Client: What surface of the target does this binder cover?

Consultant: A mostly helical stretch of the large ribosomal subunit protein uL29c from Eustigmatophyceae, where a hydrophobic patch is bordered by lysines and arginines. Every structure and binding outcome here is predicted rather than measured.

Client: The target sequence is: MSLPKYKDLKNYELAEIETQLVKAKKELLFLRIQKANFSRFSPHLMTHTRHQISQLLTRKRSLQTSSIRAK

The starting design, a 90-residue minibinder, is: HFNLKRAVDDAERRAKAMSPAERARVINEGIAKLKRYRAKGRRDGSFSPAEREDIMNLAADSDMAALAAGDEEKVDELDELIDDLVELLD

In silico complex, binder last:
Amino acid sequence: MSLPKYKDLKNYELAEIETQLVKAKKELLFLRIQKANFSRFSPHLMTHTRHQISQLLTRKRSLQTSSIRAK
Amino acid sequence: HFNLKRAVDDAERRAKAMSPAERARVINEGIAKLKRYRAKGRRDGSFSPAEREDIMNLAADSDMAALAAGDEEKVDELDELIDDLVELLD
Repeated sequence: MSLPKYKDLKNYELAEIETQLVKAKKELLFLRIQKANFSRFSPHLMTHTRHQISQLLTRKRSLQTSSIRAK
Repeated sequence: HFNLKRAVDDAERRAKAMSPAERARVINEGIAKLKRYRAKGRRDGSFSPAEREDIMNLAADSDMAALAAGDEEKVDELDELIDDLVELLD
């Protein structure tokens, strides 16, 4: 049974966002430890990863709000 | 020297295999130990090589356990602790 399709797409988007959040937070942890270990450290990559997490959180909140308001 | 990528990947794998009770134990023990290291670092201004390695392993294990548990409050607490410790390890 493939109904309801819209509900499945929305749940997929939220699940994908959570997967990407876990990935980004894992990457940020790696960069933190890399910085602490005096290894090759990329400040641009850390800034990019923090920005990515911010964008994902904004998108997550937007999807959750969107389900409340029929937009 | 320490293989950072393998350490984080291994911590994630271990965290995913844990029971909820074991994740909670690892998270709470990790937070407690990291807080003690933060206090020590603020007091002493330095860490031994063994302490540095212990801090890095605790950070990887605790943070990955919190992520696997979906415990956003603990992830936020650990992120703050780890950021503080990274500044002290410099």

How do they fit together?

Consultant: Binder helix 1 lies over target K26 and F30, helix 3 over target L29 and I33, and helix 4 along target R32 and K35. Each round compares one binder mutation with the parent, meaning the best design so far.

Client: Round 1 is E72R. Gain, loss or no change?

Consultant: A predicted loss. Binder E72, in helix 4, forms a salt bridge with target K60, although it also sits near the like-charged target E18. Arginine would replace the attraction to K60 with repulsion. That is a plausible cause, but the variant cannot be placed reliably on the target, so its contacts are unknown. E72 stays.

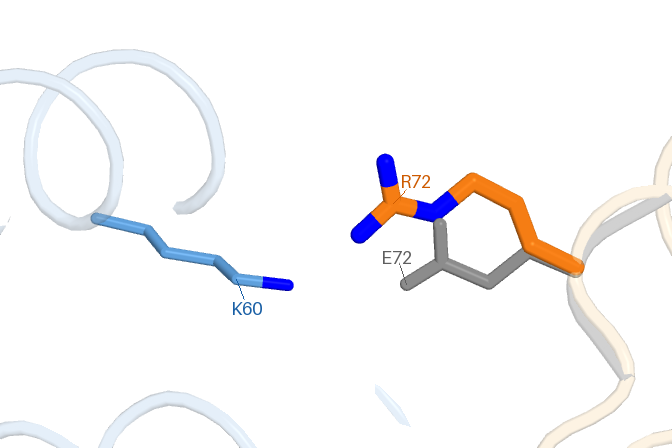
E72R is overlaid on the parent's pose near target K60, with the old side chain in gray, the new one in orange and the target in blue. Throughout, dashed lines are the polar contacts of just the one model drawn; a bond that most other predictions lack is treated as absent in the text.

Client: In round 2, is the K5G variant worse at binding than the parent?

Consultant: No, it is predicted to be equivalent. Binder K5, in helix 1, rests against target F30, and glycine leaves only a trace of that contact. The lysine seems to contribute little, but a tie leaves the parent as it is.

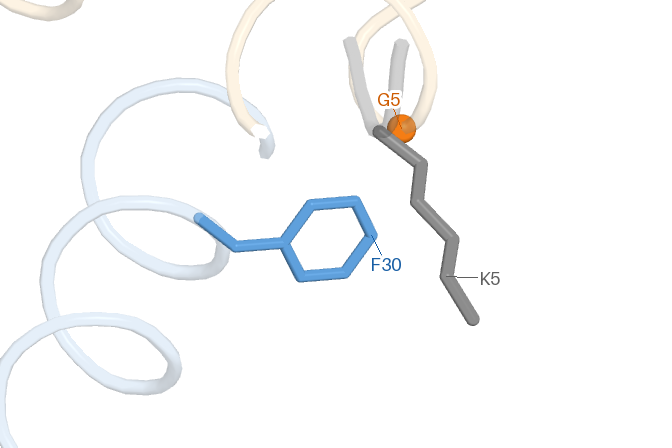
K5G is shown beside target F30.

Client: Is it correct to say that F2Y, in round 3, outperforms the parent?

Consultant: No, predicted performance is on par. Binder F2, in the loop before helix 1, only grazes target N37, and tyrosine makes no lasting contact. The added hydroxyl apparently finds no partner, and F2 remains.

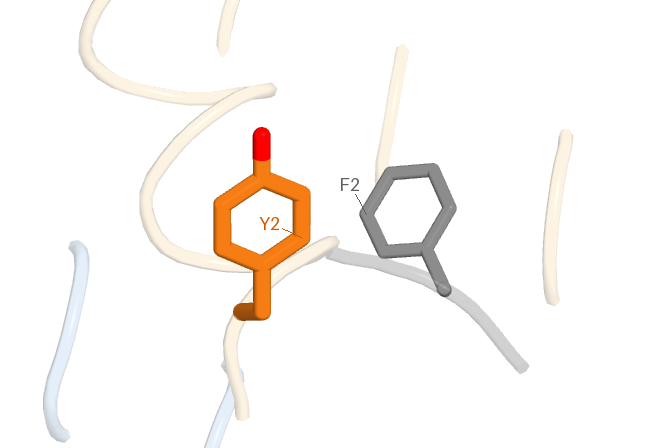
F2Y is shown with the parent laid onto the variant's pose, and no target residue near enough to draw.

Client: Is the binder improved by V8I in round 4?

Consultant: It appears not; predicted binding is about the same. Binder V8, in helix 1, lies against target K26 and F30, and the longer isoleucine also reaches target L29. Meanwhile, binder M64 loses its contact with L29, and binder R52 comes off target F38. These changes may cancel. Valine stays.

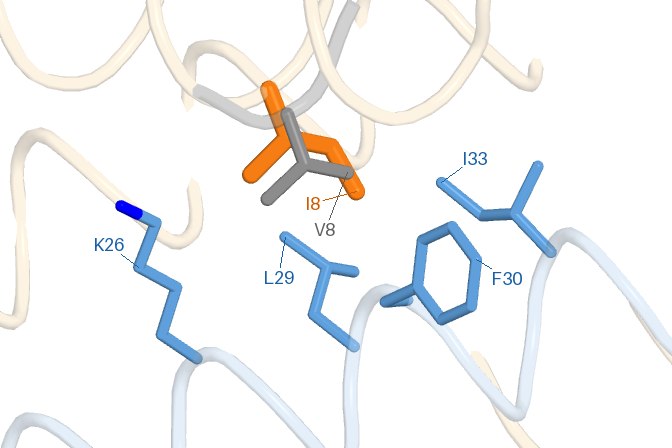
V8I is shown among target K26, L29, F30 and I33.

Client: In which direction does D90Q push binding in round 5?

Consultant: Upward, in the prediction. Binder D90, at the end of the chain, just brushes target F38, whereas glutamine settles against target K35. A longer, neutral side chain probably lies more easily along this edge of the site than a short, strongly hydrated acid. D90Q joins the parent.

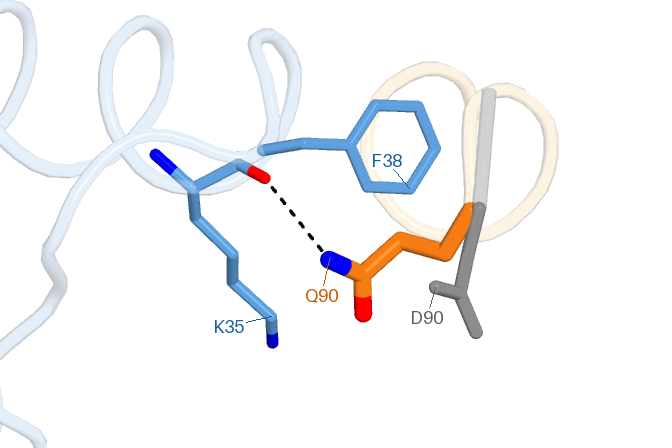
D90Q is shown with target K35 and F38.

Client: Gain, loss or no change from D83Y in round 6?

Consultant: No predicted change. Binder D83, in helix 4, touches target R32 and forms salt bridges with it and target R50. Tyrosine gives up both bridges but still lies against R32, while binder D79 loses its packing there. An aromatic ring can pair well with arginine, which may offset the lost charge. D83 is retained.

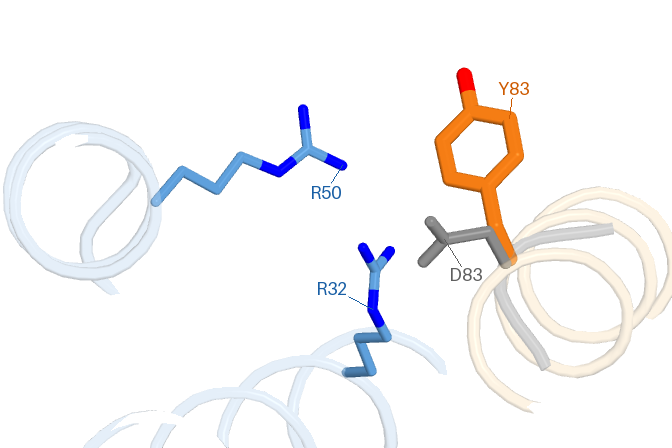
D83Y is shown with target R32 and R50.

Client: Round 7 is V8G. Does that variant bind less well than the parent?

Consultant: Yes, it is predicted to be worse. Binder V8 covers target K26 and F30, and the glycine variant has no dependable bound structure to compare. Removing the side chain probably leaves a gap over the hydrophobic patch, and glycine may also loosen helix 1. The parent keeps valine.

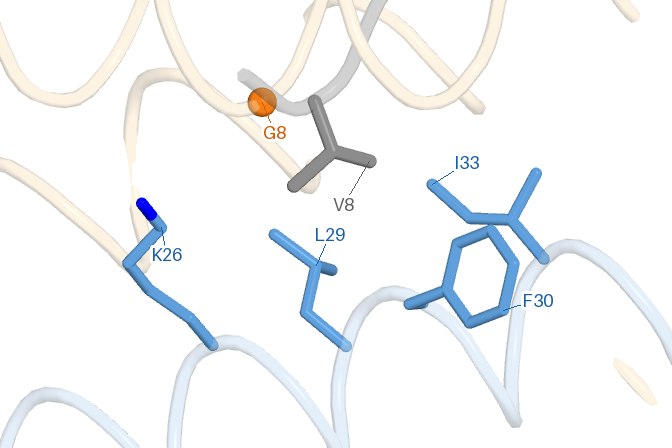
V8G is shown with target K26, L29, F30 and I33.

Client: Would you say that D63Y outperforms the parent in round 8?

Consultant: Yes, by a large predicted margin. Binder D63, in helix 3, holds a charged group against the hydrophobic target L29. Tyrosine keeps that contact and extends to target K25. The likely benefit is that an acid no longer has to shed water beside a leucine, while a broad ring covers both the leucine and the lysine's hydrocarbon stem. D63Y is carried forward with D90Q.

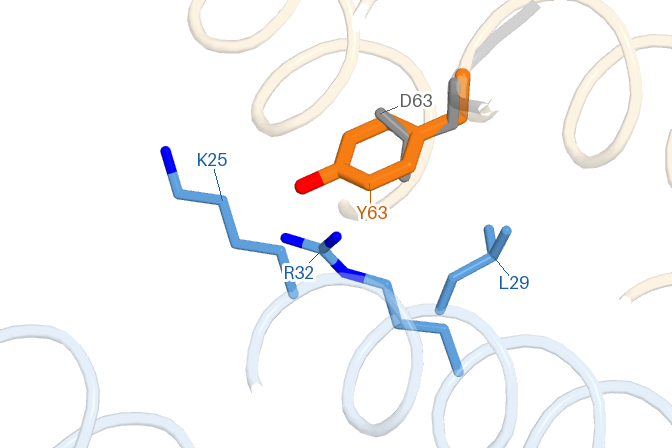
D63Y is shown beside target K25, L29 and R32.

Client: Does D9E improve the binder in round 9?

Consultant: It seems not; computed binding holds level. Binder D9, in helix 1, makes a salt bridge with target K26, whereas glutamate finds no steady partner. Elsewhere, binder M56 gains a contact with target A36. The bridge may be dispensable because binder E12 also pairs with K26. D9 stays.

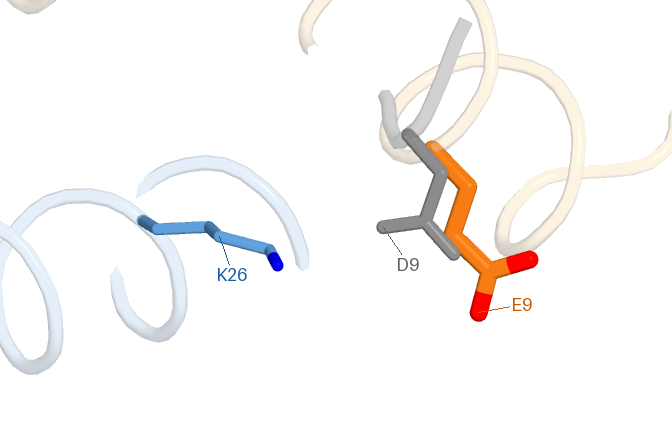
D9E is shown near target K26.

Client: Which way does M56Y move binding in round 10?

Consultant: Nowhere; the prediction stays put. Binder M56, in helix 3, sits against target I33 and N37. Tyrosine preserves both contacts and adds a hydrogen bond to N37, while binder Q90 picks up target F38 and binder K5 leaves target F30. The new bond may do little more than replace one to water. Methionine remains.

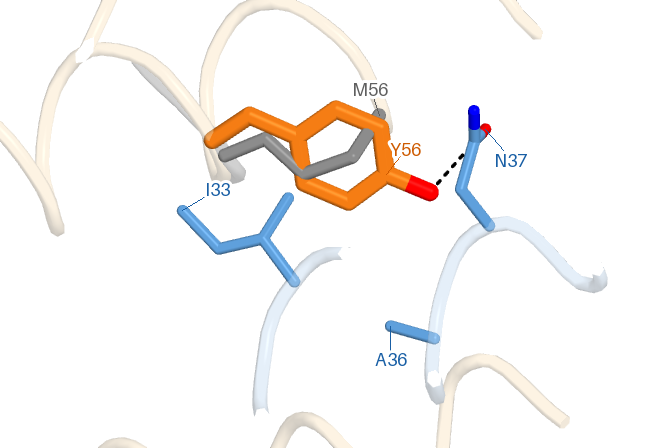
M56Y is shown with target I33, A36 and N37.

Client: Round 11 is D83W. Gain, loss or no change?

Consultant: A large predicted loss. Binder D83 surrenders its salt bridges to target R32 and R50, and tryptophan leans on target R32 and M46 instead. Binder Q90 also gains target F38. Tyrosine loses the same bridges without penalty, albeit in an earlier parent, so lost charge is unlikely to be the whole cause. The bulkier double ring may fit poorly here. D83 stays.

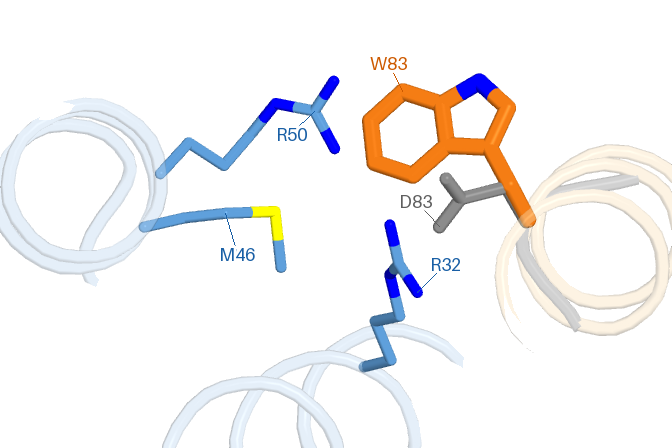
D83W is shown among target R32, M46 and R50.

Client: In round 12, is V8L worse at binding than the parent?

Consultant: No, the two are modelled as equivalent. In this parent, binder V8 touches target K26, L29 and F30, and leucine keeps the last two. Other contacts shift both ways: for instance, binder L67 gains target V22 while binder M64 loses L29. Taken with isoleucine and glycine, this suggests that the position needs hydrophobic bulk but accepts several shapes. The parent is unchanged.

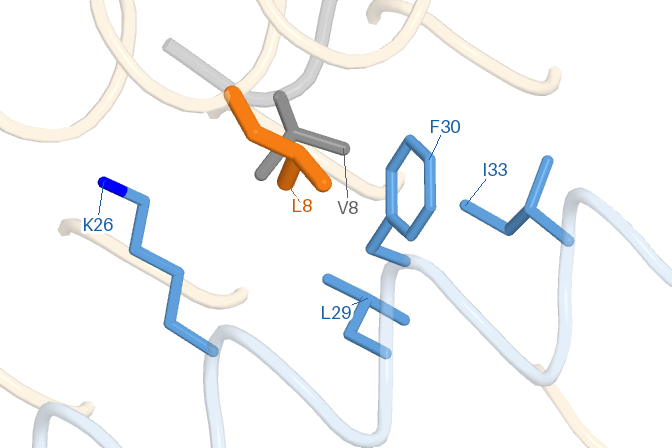
V8L is shown with target K26, L29, F30 and I33.

Client: Is it correct that A59W outperforms the parent in round 13?

Consultant: No, it is predicted to underperform. Binder A59, in helix 3, scarcely reaches target L29. Tryptophan meets target I33 and A36, and binder M56 also gains A36, but binder M64 loses L29. That same loss is tolerated with V8I and V8L, so the contacts alone do not explain the result. Perhaps the large ring crowds the interface. Alanine is kept.

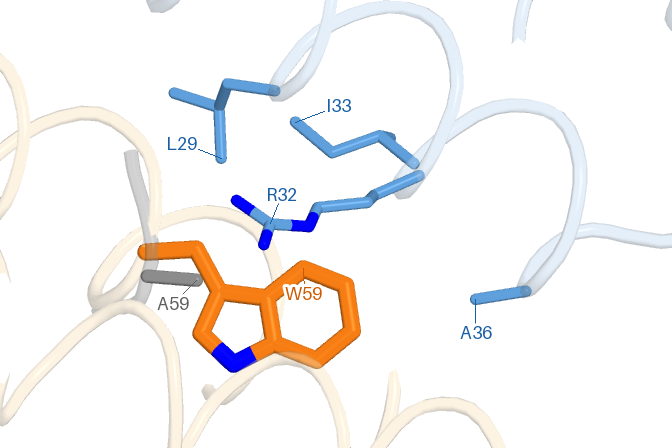
A59W is shown with target L29, R32, I33 and A36.

Client: Is the binder improved by E87D in round 14?

Consultant: Apparently not; predicted binding hardly moves. Binder E87, in helix 4, forms a salt bridge with target K35, and the shorter aspartate only skims that lysine. A bridge at the rim competes with water, which may be why it counts for little. E87 remains.

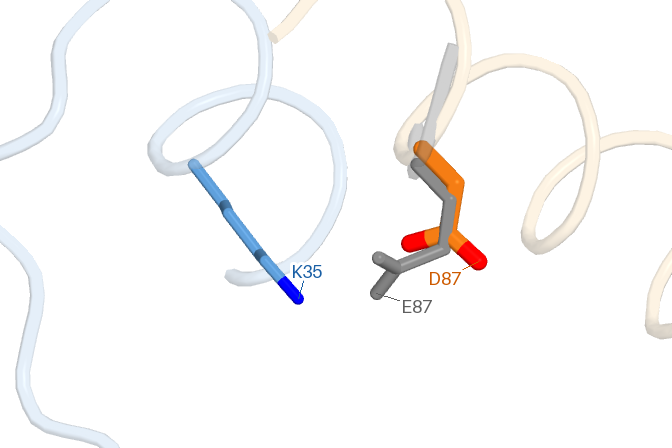
E87D is shown beside target K35.

Client: In which direction does L4P push binding in round 15?

Consultant: Upward, as modelled. In this parent, binder L4 contacts target F30, I33 and Q34. Proline holds all three and adds target N37. Binder F2 now settles onto target I33 and N37, and binder M56 reaches target A36. Proline is often comfortable in a helix's first turn, and here it may shape the start of helix 1 so that the preceding loop meets the target. L4P enters the parent.

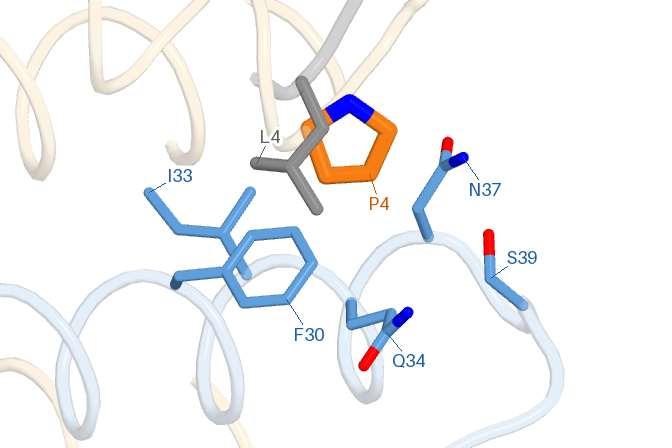
L4P is shown with target F30, I33, Q34, N37 and S39.

Client: Gain, loss or no change from M56L in round 16?

Consultant: No change is predicted. Binder M56 now touches target I33, A36 and N37. Leucine keeps I33 and N37, while binder V86 picks up A36. As with tyrosine, another sizeable, largely nonpolar side chain seems to serve equally well. M56 stays.

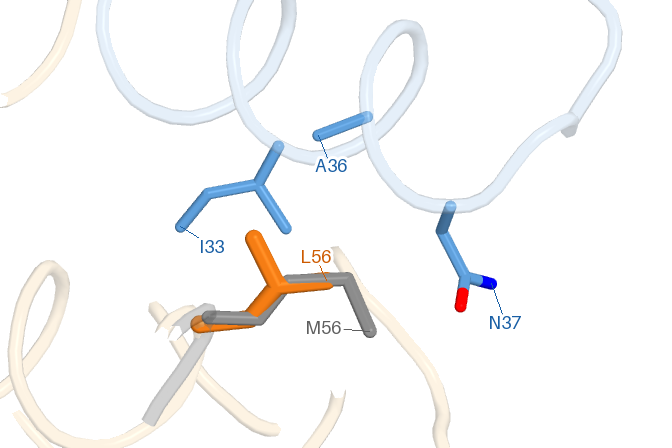
M56L is shown beside target I33, A36 and N37.

Client: Round 17 is F2L. Is that variant a worse binder than the parent?

Consultant: No, it is expected to bind about as well. Binder F2 lies across target I33 and N37. Leucine lets go of I33 but stays against N37 and adds a backbone hydrogen bond to it, possibly an even exchange. Phenylalanine is retained.

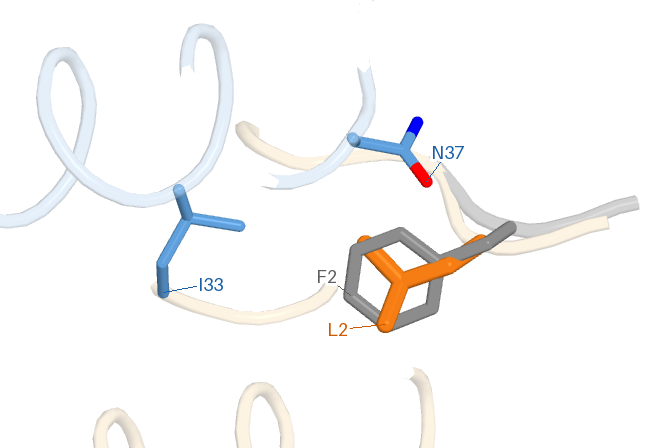
F2L is shown with target I33 and N37.

Client: Is it fair to say that I82R outperforms the parent in round 18?

Consultant: No, it underperforms in the prediction. Binder I82, in helix 4, gives target R32 a nonpolar surface to rest on. Arginine still touches R32 but brings a like charge beside it. Two salt bridges disappear, binder D79 to target R32 and binder D83 to target R50, despite some added packing by binder D83 and V86. Repulsion probably upsets this charged network. I82 stays.

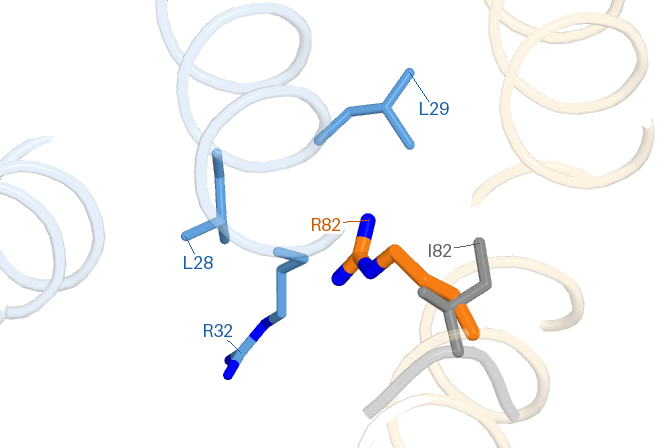
I82R is shown with target L28, L29 and R32.

Client: Does K5Y improve the binder in round 19?

Consultant: It appears not; predicted binding is much the same. Tyrosine lies against target F30, just as binder K5 does. With glycine also tolerated, the side chain at this position seems to matter little. Lysine remains.

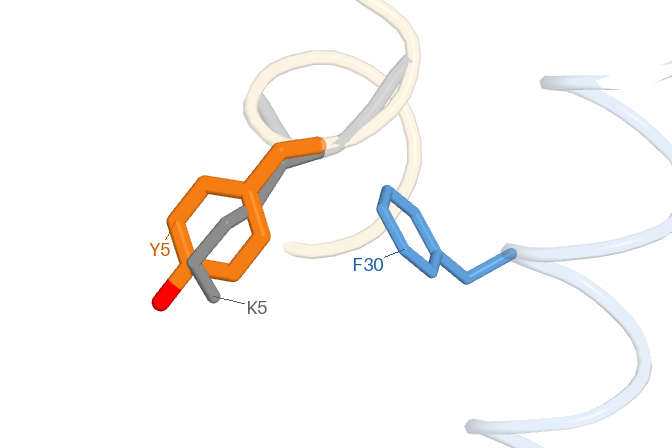
K5Y is shown next to target F30.

Client: Which design comes out best overall?

Consultant: The one carrying L4P/D63Y/D90Q. It is predicted to bind far better than the starting design, and its interface is modelled with confidence. Its sequence is: HFNPKRAVDDAERRAKAMSPAERARVINEGIAKLKRYRAKGRRDGSFSPAEREDIMNLAADSYMAALAAGDEEKVDELDELIDDLVELLQ

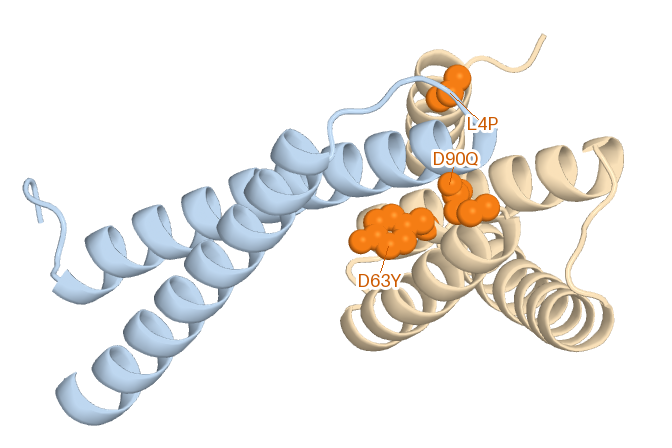
The whole final complex is shown with the target in pale blue, the binder in pale orange and the L4P/D63Y/D90Q side chains as orange spheres.

Client: So what does this target want from a binder?

Consultant: The predictions favor nonpolar cover over target L29, F30 and I33 and the neighboring lysine stems. Tyrosine in place of an acid at binder position 63, spanning target K25 and L29, gives the largest predicted gain. Binder position 8 suits valine, isoleucine or leucine, and position 56 accepts methionine, leucine or tyrosine. Near the binder's ends, proline is favored at position 4, against target F30, I33, Q34 and N37. So is glutamine at position 90, which in the final model lies along target K35 and hydrogen bonds to its backbone.

Along binder helix 4, the favored design meets the target's positive charges with acids. Binder E72 faces target K60, while binder D79 and D83 pair with target R32 beside the nonpolar binder I82. Individual salt bridges can be spared, as those of binder D9 and E87 suggest.

Client: And what should a design avoid?

Consultant: On the binder, the predictions disfavor arginine at 72 or 82, where it faces positive charge, glycine at 8, and tryptophan at 59 or 83. Both tryptophans reach new target residues yet lower predicted binding, so a side chain whose size and charge suit its surroundings appears to count for more than one that simply touches more of the target.